# Side-chain swaps in a minibinder against a JAB domain protein

The target was a JAB domain-containing protein from Synechococcales cyanobacteria, and the sequence used may be just one domain of it. Its binding site combined helices, strands and loops, with tryptophans and aliphatic side chains bordered by charged ones. A 93-residue minibinder faced this site with a four-stranded sheet.

Target: MRVTFQKPAQVEARAELLTILGLWLEAVAPEEGCALLVGRRLGACWRLERLWPCCNVWPELARRDQRFAIDPREQLQAQKWARGLGLELLGSAHSHPTTAPSPSASDRAFTVPPALMLIRGPSQLGQRPETLCWWLEEGEEPPELLPWAAGR

Starting binder: MTIDEIPEFLPSMPDDVAITFEVEFGGREYNVFILRMPDFFMLRVMHNGKLVYEFIYIDDDDDVVVDDDDDDDDVELLKPVLEKAKELRRELQ

Structure prediction before any mutation:
């Protein structure tokens, strides 16, 4: 089934999901970690409700600190899980262990647009990592930063 | 937390919580990640970032993902954890 979605105006997440994501990314550091985002579309607001932590299966082991790939079998399992909950796969998350949390050329080249992408990495001015939410559109348009918030 | 403490901890683990910790066994250091949600349980063990073992179940489905290729001795230390996780899955059904 092929589905095309219009860009959301904003994204929300339960705060527990950010904690879970952070713990998973810590457990696999210094490799890029990744996860699938599961939730629901509520009009122009997408709400992230579940997280499926994924293993990085990028074929070149030495590049996994700068590259990631999600196993298609794991993606299929996550889709089945989401369907059983009446939810949908909404996008992915991954870490940049050393670079800013914006989509790299590689992220854009290996992602099928349109796509929602959370990226966690070092902030430009702060001491703590930050997680930013990006929309990747078809064609040559640059990735767009989306408003997003984690709440109770 | 040690490997031996995990089976006693799992029943008390809250939904929507993950834990990570390091353990040492056989001269090797492992990272353990455990995630529990109302409909989903995941246990993963990594050595230097590489997955060594995983056990995953989804509440509404018998798709228990257990790596059948884990016949080595490292998996033996996880049997009590795996058995406890299977008990908890049956209780949730």
């Amino acid at each position: 089934m092929r589905v095309t979605f219009q860009k959301p105006a904003q994204v929300e997440a339960r705060a527990e999901l950010l904690t879970i994501l952070g713990l998973w990314l810590e457990a696999v550091a210094p490799e890029e970690g990744c996860a699938l985002l599961v939730g629901r579309r509520l009009g122009a607001c997408w709400r992230l409700e579940r997280l499926w932590p994924c293993c990085n299966v990028w074929p070149e082991l030495a590049r996994r600190d700068q590259r990631f790939a999600i196993d298609p079998r794991e993606q299929l399992q996550a889709q089945k899980w989401a369907r059983g909950l009446g939810l949908e796969l909404l996008g992915s998350a991954h870490s940049h262990p050393t670079t800013a949390p914006s989509p790299s050329a590689s992220d854009r080249a290996f992602t099928v647009p349109p796509a929602l992408m959370l990226i966690r990495g070092p902030s430009q001015l702060g001491q703590r990592p930050e997680t930013l939410c990006w929309w990747l559109e078809e064609g040559e348009e640059p990735p767009e930063l989306l408003p997003w918030a984690a709440g109770r | 937390m040690t490997i031996d403490e995990i089976p006693e901890f799992l029943p008390s683990m809250p939904d929507d919580v993950a834990i990570t910790f390091e353990v040492e066994f056989g001269g090797r250091e492992y990272n353990v990640f455990i995630l529990r949600m109302p409909d989903f349980f995941m246990l993963r063990v990594m050595h230097n970032g590489k997955l060594v073992y995983e056990f995953i179940y989804i509440d509404d489905d018998d798709d228990v993902v257990v790596d059948d290729d884990d016949d080595d001795d490292d998996v033996e230390l996880l049997k009590p954890v795996l058995e406890k996780a299977k008990e908890l899955r049956r209780e949730l059904q």

Every structure and outcome here came from computation, and none from an assay. Each design was compared with its parent, the best binder up to that point.

## Asp39→Arg and Phe40→Met

The binder's loop residue Asp39 formed a salt bridge with target Arg50, hydrogen-bonded to Trp81 and touched Leu85. Phe40, in strand 3, lay against target Trp52 and Trp81. The variant with Arg39 and Met40 was predicted to bind better and became the parent.

Arg39 kept only the Leu85 contact, while flexible Met40 still reached both tryptophans. Binder Asp16 took over pairing with target Arg50, and binder Pro38 gained packing on Arg50 and a backbone hydrogen bond to Trp81. This rearrangement may have outweighed the losses, which included binder Asn31's hydrogen bond to target Ala27.

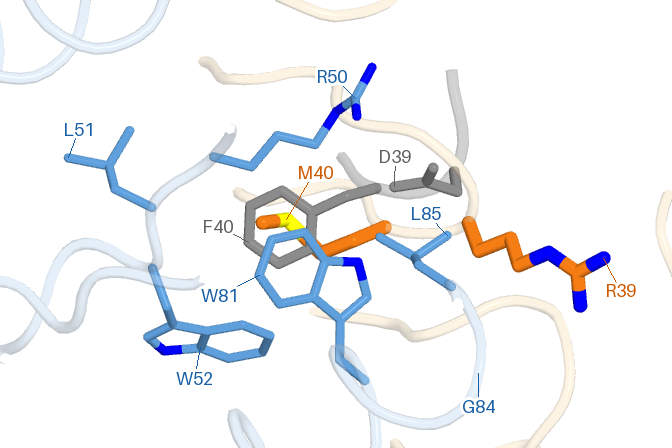
Asp39→Arg and Phe40→Met near target Arg50, Trp52, Trp81 and Leu85, with old side chains gray, new ones orange and target residues blue. These views use one predicted model apiece and draw its polar contacts as dashes; a bond that most other predictions lack is treated as absent in the text.

## Thr20→Trp and Gly49→Phe

Binder Thr20, in strand 1, rested on target Leu23, and Gly49, in a loop, grazed target Ala27, Val28, Ala29 and Glu31. Compared with the parent, the binder carrying Trp20 and Phe49 lost predicted affinity and was dropped.

Trp20 met target Glu26 and Ala27 instead, and Phe49 covered Val28 through Glu31. Binder Met46 and Leu51 lost contact with target Ala27 and Cys55, respectively, suggesting that the rings displaced existing packing.

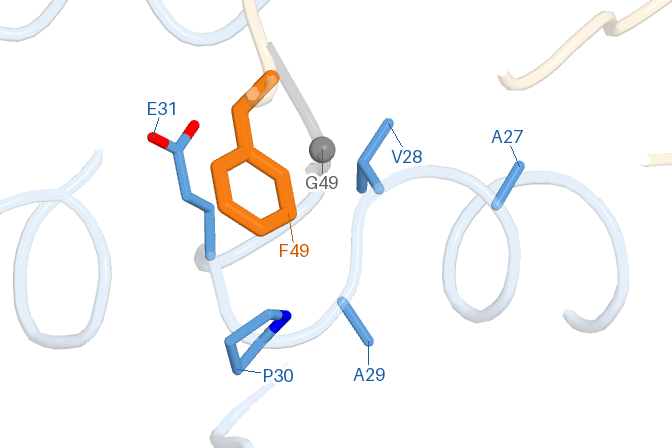
Gly49→Phe beside target Ala27 through Glu31.

## Ala18→Arg and Gly49→Lys

Binder Ala18, in strand 1, sat against target Ile20, while Gly49 skimmed the stretch around target Val28. Swapping in arginine and lysine yielded a far looser binder in the prediction, and the parent stayed.

The variant could not be placed reliably, so its contacts were unknown. Long, charged side chains may have been hard to accommodate where such small ones had sat.

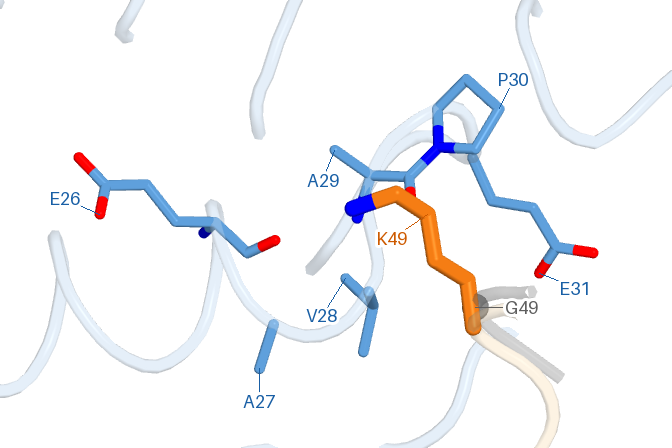
Gly49→Lys, laid onto the parent's pose, beside target Glu26 through Glu31.

## Arg39→Gly and Glu76→Pro

Binder Arg39 leaned on target Leu85, and Glu76, in helix 2, made no lasting target contact. For predicted binding, the swaps to glycine and proline were beneficial, and this design became the parent.

Gly39 only brushed target Trp81, and Pro76 stayed off the interface. The contacts did not explain the gain. Glycine may have eased the loop's turn, but an indirect effect of proline was also possible.

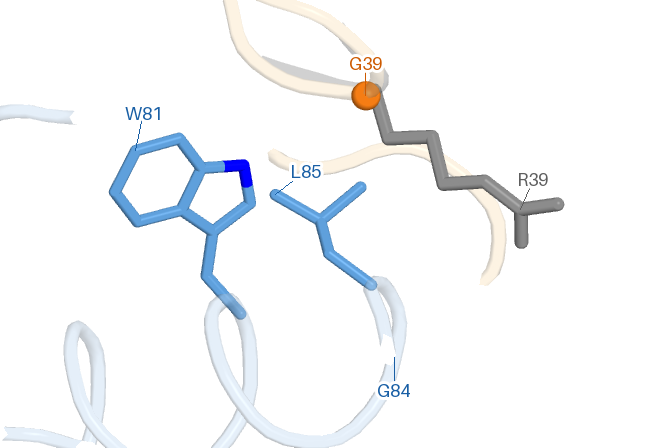
Arg39→Gly near target Trp81, Gly84 and Leu85.

## Ala18→Gln and Thr20→Arg

Along the binder's first strand, Ala18 touched target Ile20 and Thr20 touched Leu23. The variant with Gln18 and Arg20 was set aside, as it was predicted to bind far worse.

Gln18 reached target Ile20 and Leu23, and Arg20 formed a salt bridge with Glu26. However, binder Asp16 lost its salt bridges to target Arg14 and Arg50. The longer side chains probably shifted the strand, sacrificing established charge pairs.

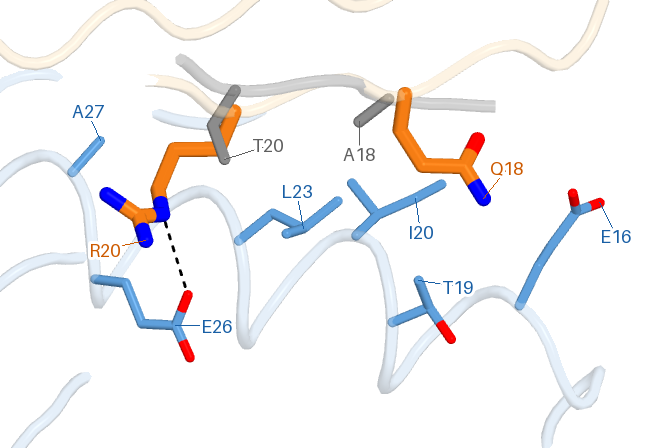
Ala18→Gln and Thr20→Arg near target Ile20, Leu23 and Glu26.

## Met46→Trp and Gly49→Phe

Binder Met46, in strand 3, packed against target Trp24, with Gly49 lying lightly against the nearby target loop. The design bearing Trp46 and Phe49 showed lower computed affinity than the parent and was discarded.

Trp46 spanned target Trp24, Ala27 and Val28, and Phe49 met Pro30 and Glu31. Binder Phe33 lost target Leu23 and, as in the earlier Phe49 design, binder Leu51 lost Cys55. The repetition suggested crowding by Phe49.

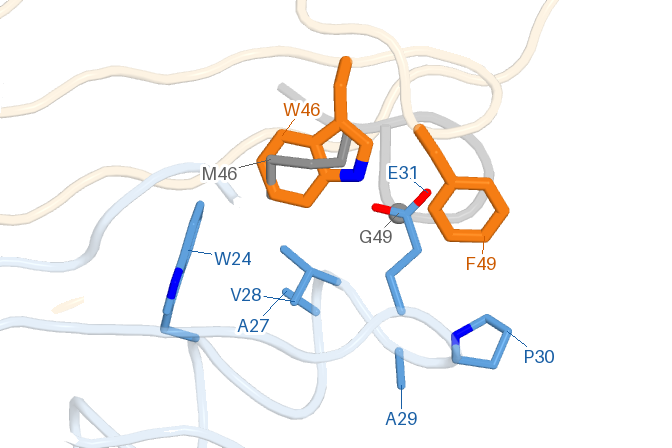
Met46→Trp and Gly49→Phe beside target Trp24 and Ala27 through Glu31.

## Asn31→Pro and Asp63→Glu

Binder Asn31, in strand 2, just reached target Ala27, and Asp63, in a loop, just reached Lys80. Introducing Pro31 and Glu63 gave a looser modelled binder, which was not kept.

Pro31 still grazed Ala27, while Glu63 had no stable partner. These small changes explained little, though proline lacks a backbone amide hydrogen and may have disturbed the sheet.

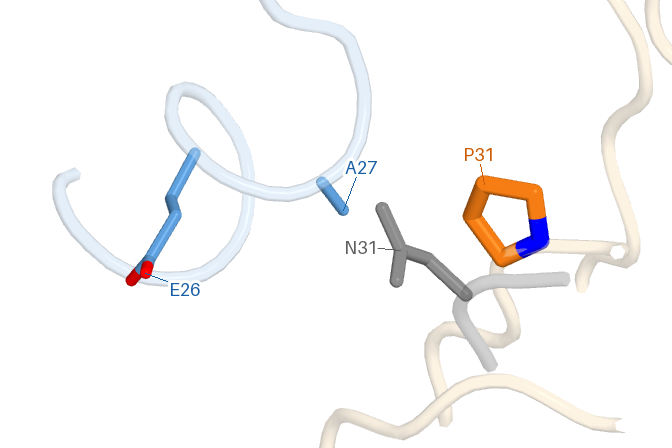
Asn31→Pro near target Glu26 and Ala27.

## Phe33→Gly and Ile58→Trp

Binder Phe33, in strand 2, nestled among target Leu23, Trp24 and Pro53. Ile58, in strand 4, met target Trp52, Gln77 and Trp81. Glycine and tryptophan in their places were severely detrimental to predicted binding, so the parent remained.

No dependable arrangement of the complex emerged. Glycine could have left a cavity and weakened the strand, while tryptophan could have crowded the target's own rings.

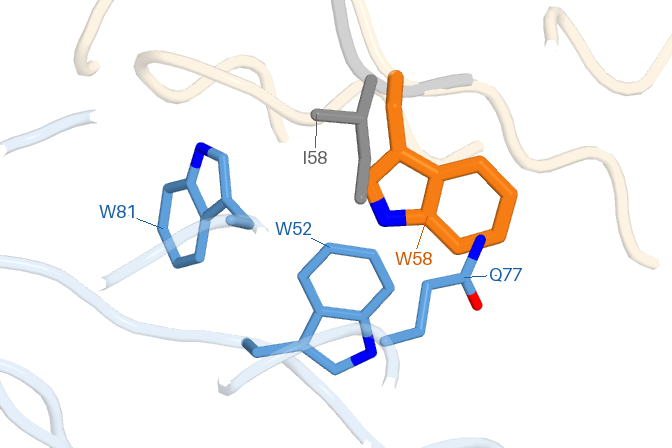
Ile58→Trp, laid onto the parent's pose, near target Trp52, Gln77 and Trp81.

## Phe33→Tyr and Leu35→Tyr

Binder Phe33 and its strand neighbour Leu35 shared target Pro53, with Phe33 also touching Leu23 and Trp24, and Leu35 touching Ile20. The double tyrosine variant was expected to bind worse and was dropped.

Tyr33 hydrogen-bonded to the backbone of target Ile20, and Tyr35 to that of target Leu51. Yet binder Met37, Leu51 and Ile58 each lost some packing. The new bonds probably failed to repay the cost of burying hydroxyl groups and shifting neighbours.

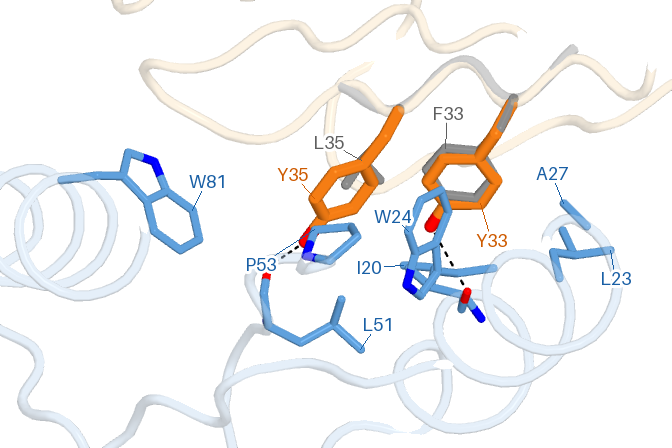
Phe33→Tyr and Leu35→Tyr among target Ile20, Trp24, Leu51 and Pro53.

## Met37→Gln and Asn48→Gly

Binder Met37, in strand 2, contacted target Arg50, Leu51 and Trp81, whereas the loop residue Asn48 had no consistent target partner. With Gln37 and Gly48, the binder showed essentially no change in predicted affinity, and the parent was retained.

Gln37 packed against target Ile20 and Trp81 and hydrogen-bonded to the Leu51 backbone, while Gly48 brushed Ala29 and Pro30. Glutamine, close to methionine in length, may have made an even trade of packing for polar bonding.

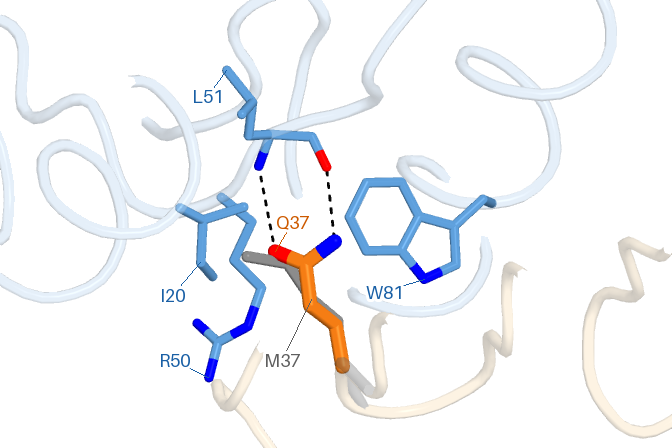
Met37→Gln near target Ile20, Arg50, Leu51 and Trp81.

## Phe33→Met and Gly49→Asn

Binder Phe33 lay against target Leu23, Trp24 and Pro53, and Gly49 passed close to Val28. Methionine and asparagine at these positions produced a looser predicted binder, which was set aside.

Met33 lost target Leu23, and binder Arg44 lost Trp24, while Asn49 hydrogen-bonded to the target Val28 backbone. Thinner packing or the loss of glycine's backbone freedom could have been responsible.

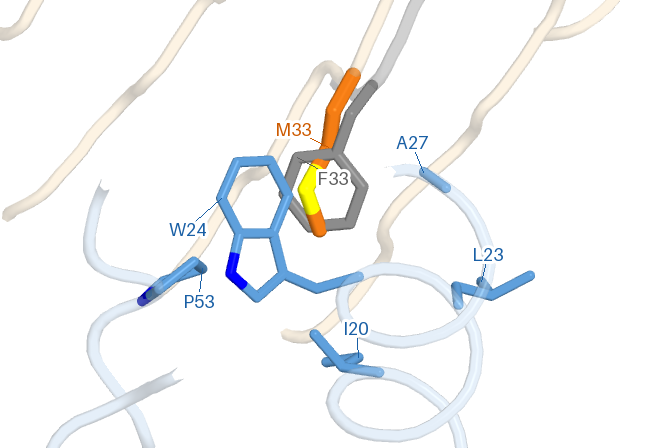
Phe33→Met among target Leu23, Trp24 and Pro53.

## Phe33→Leu and Asn48→Met

Binder Phe33 bridged target Leu23, Trp24 and Pro53, while Asn48 lacked a regular contact. For computed binding, Leu33 with Met48 was neutral, leaving the parent in place.

Leu33 retained only target Trp24, and Met48 grazed Ala29 through Glu31. Binder Asp16 and Met46 picked up target Glu16 and Val28, respectively, perhaps compensating. Evidently, in the model, position 33 could do without an aromatic ring, at least alongside Met48.

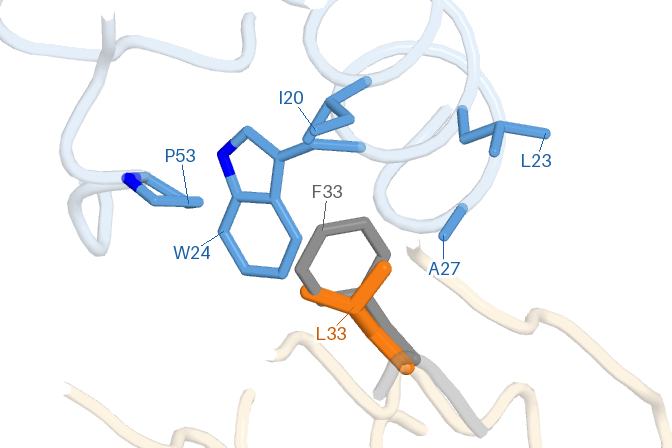
Phe33→Leu among target Leu23, Trp24 and Pro53.

## Arg44→Ile and Asp63→Trp

Binder Arg44, in strand 3, packed against target Trp24 and Cys55, hydrogen-bonded to the Pro53 backbone and formed a salt bridge with Glu74. Asp63 skirted target Lys80. The variant with Ile44 and Trp63 was predicted to bind worse and was not carried forward.

Ile44 kept only Trp24, and Trp63 found no lasting partner. Binder Glu54 now lay near target Glu74, suggesting that arginine had both anchored the sheet and offset repulsion between acids.

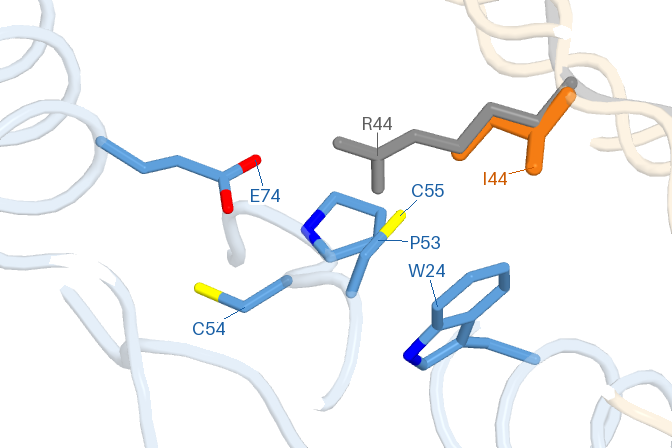
Arg44→Ile near target Trp24, Pro53, Cys55 and Glu74.

## Phe33→Trp and Gly39→Met

Binder Phe33 sat among target Leu23, Trp24 and Pro53, and Gly39 lightly touched Trp81. Relative to the parent, the binder with Trp33 and Met39 lost modelled affinity and was discarded.

Trp33 added target Ile20 to the existing contacts, and Met39 reached Gly84 and Leu85. The extra contacts did not account for the decline, though crowding or a less flexible loop might have.

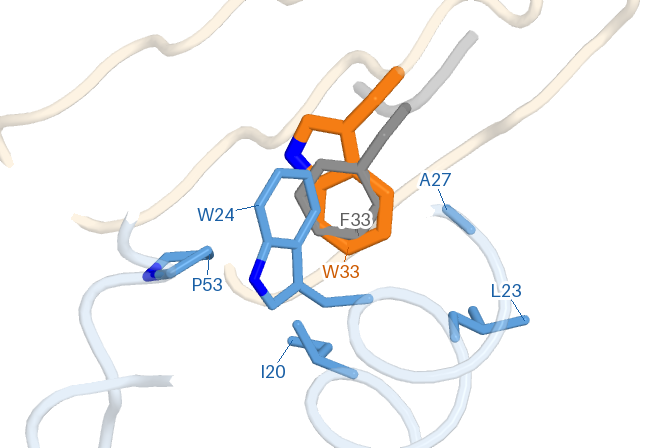
Phe33→Trp among target Ile20, Leu23, Trp24 and Pro53.

## Ala18→Phe and Gly39→Met

Binder Ala18 rested against target Ile20, and Gly39 grazed Trp81. Phenylalanine and methionine here yielded a much looser predicted binder, so the parent stood.

Phe18 met target Ile20 and Leu23, while binder Phe33 lost Leu23 and Met39 again reached Gly84 and Leu85. Binder Asp16 and Glu54 ended up near like charges, target Glu16 and Glu74. The ring probably wedged the sheet out of position despite suiting the hydrophobic surface chemically.

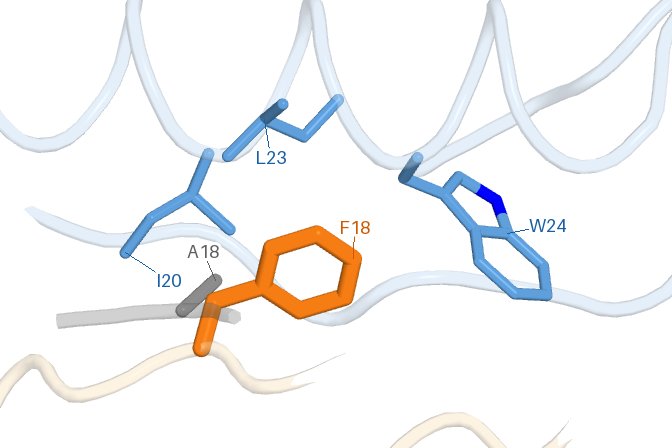
Ala18→Phe beside target Ile20, Leu23 and Trp24.

## Ala18→Asn and Asp61→Gln

Binder Ala18 contacted target Ile20, and the loop residue Asp61 formed a salt bridge with target Lys80. The swaps to asparagine and glutamine were detrimental to expected binding and were dropped.

Asn18 still touched Ile20, but uncharged Gln61 left Lys80. Binder Asp16 also lost its pairing with target Arg14. Both the missing charge and added bulk at position 18 may have contributed.

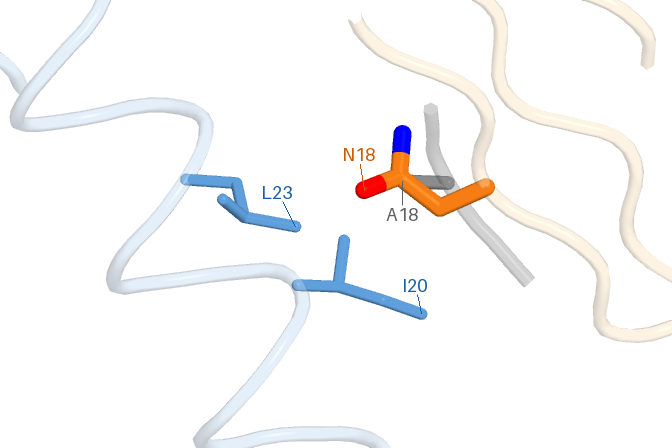
Ala18→Asn beside target Ile20 and Leu23.

## Asn31→Trp and Phe33→Leu

Binder Asn31 brushed target Ala27, and Phe33 lay against Leu23, Trp24 and Pro53. The variant with Trp31 and Leu33 was predicted to bind worse and did not replace the parent.

Trp31 packed against target Trp24 and Ala27, and Leu33 again kept only Trp24. Leu33 had been tolerated earlier, which pointed to Trp31, although the absence of Met48 also distinguished this design.

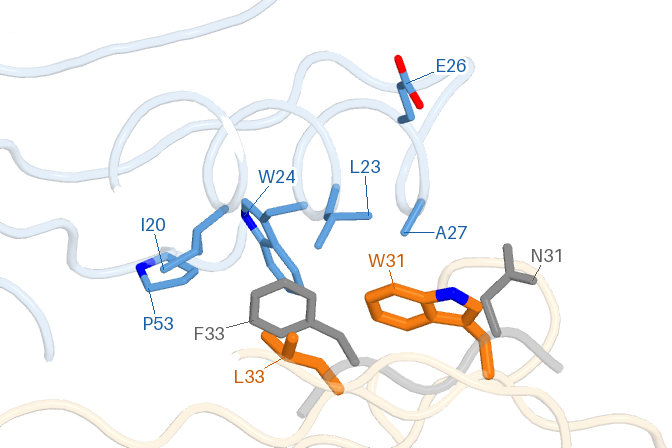
Asn31→Trp and Phe33→Leu near target Leu23, Trp24, Ala27 and Pro53.

## The resulting binder

The best design came from the round that introduced Gly39 and Pro76. It differed from the start by Asp39→Gly, Phe40→Met and Glu76→Pro, and was predicted to bind better, with a confidently modelled interface.

Final binder: MTIDEIPEFLPSMPDDVAITFEVEFGGREYNVFILRMPGMFMLRVMHNGKLVYEFIYIDDDDDVVVDDDDDDDDVPLLKPVLEKAKELRRELQ

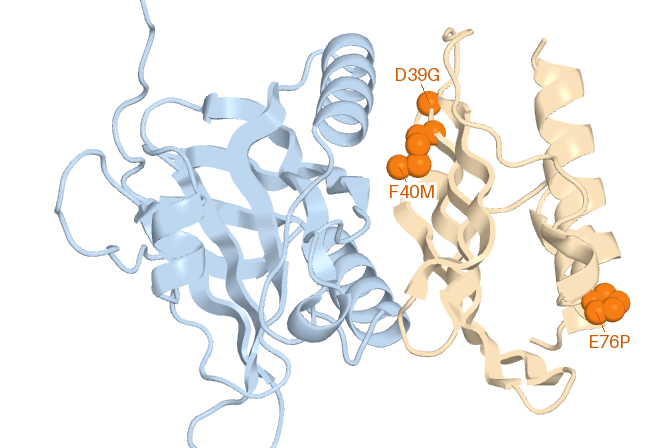
The whole final complex, with the target pale blue, the binder pale orange and side chains differing from the start as orange spheres.

## What this target wanted from a binder

The predictions favored a closely fitting hydrophobic sheet. Binder Phe33, Leu35, Met42 and Met46 covered the patch formed by target Ile20, Leu23, Trp24 and Pro53, while Met37, Met40, Ile56 and Ile58 covered Trp52 and Trp81. Designs with leucine at binder position 33 or glutamine at 37 could match the parent, but did not surpass it.

Complementary charges accompanied that packing: binder Asp16 with target Arg14 and Arg50, binder Arg44 with target Glu74, and binder Asp61 with target Lys80.

The predictions also favored small residues in the binder, namely alanine at 18, threonine at 20 and glycine at 39 and 49. Every design that enlarged position 18, 20 or 49 fared worse, whereas position 48 tolerated change. Because swaps came in pairs, these preferences remained inferences. The main things to avoid were extra bulk in close-fitting places, the loss of established salt bridges, and new contacts gained by displacing existing ones.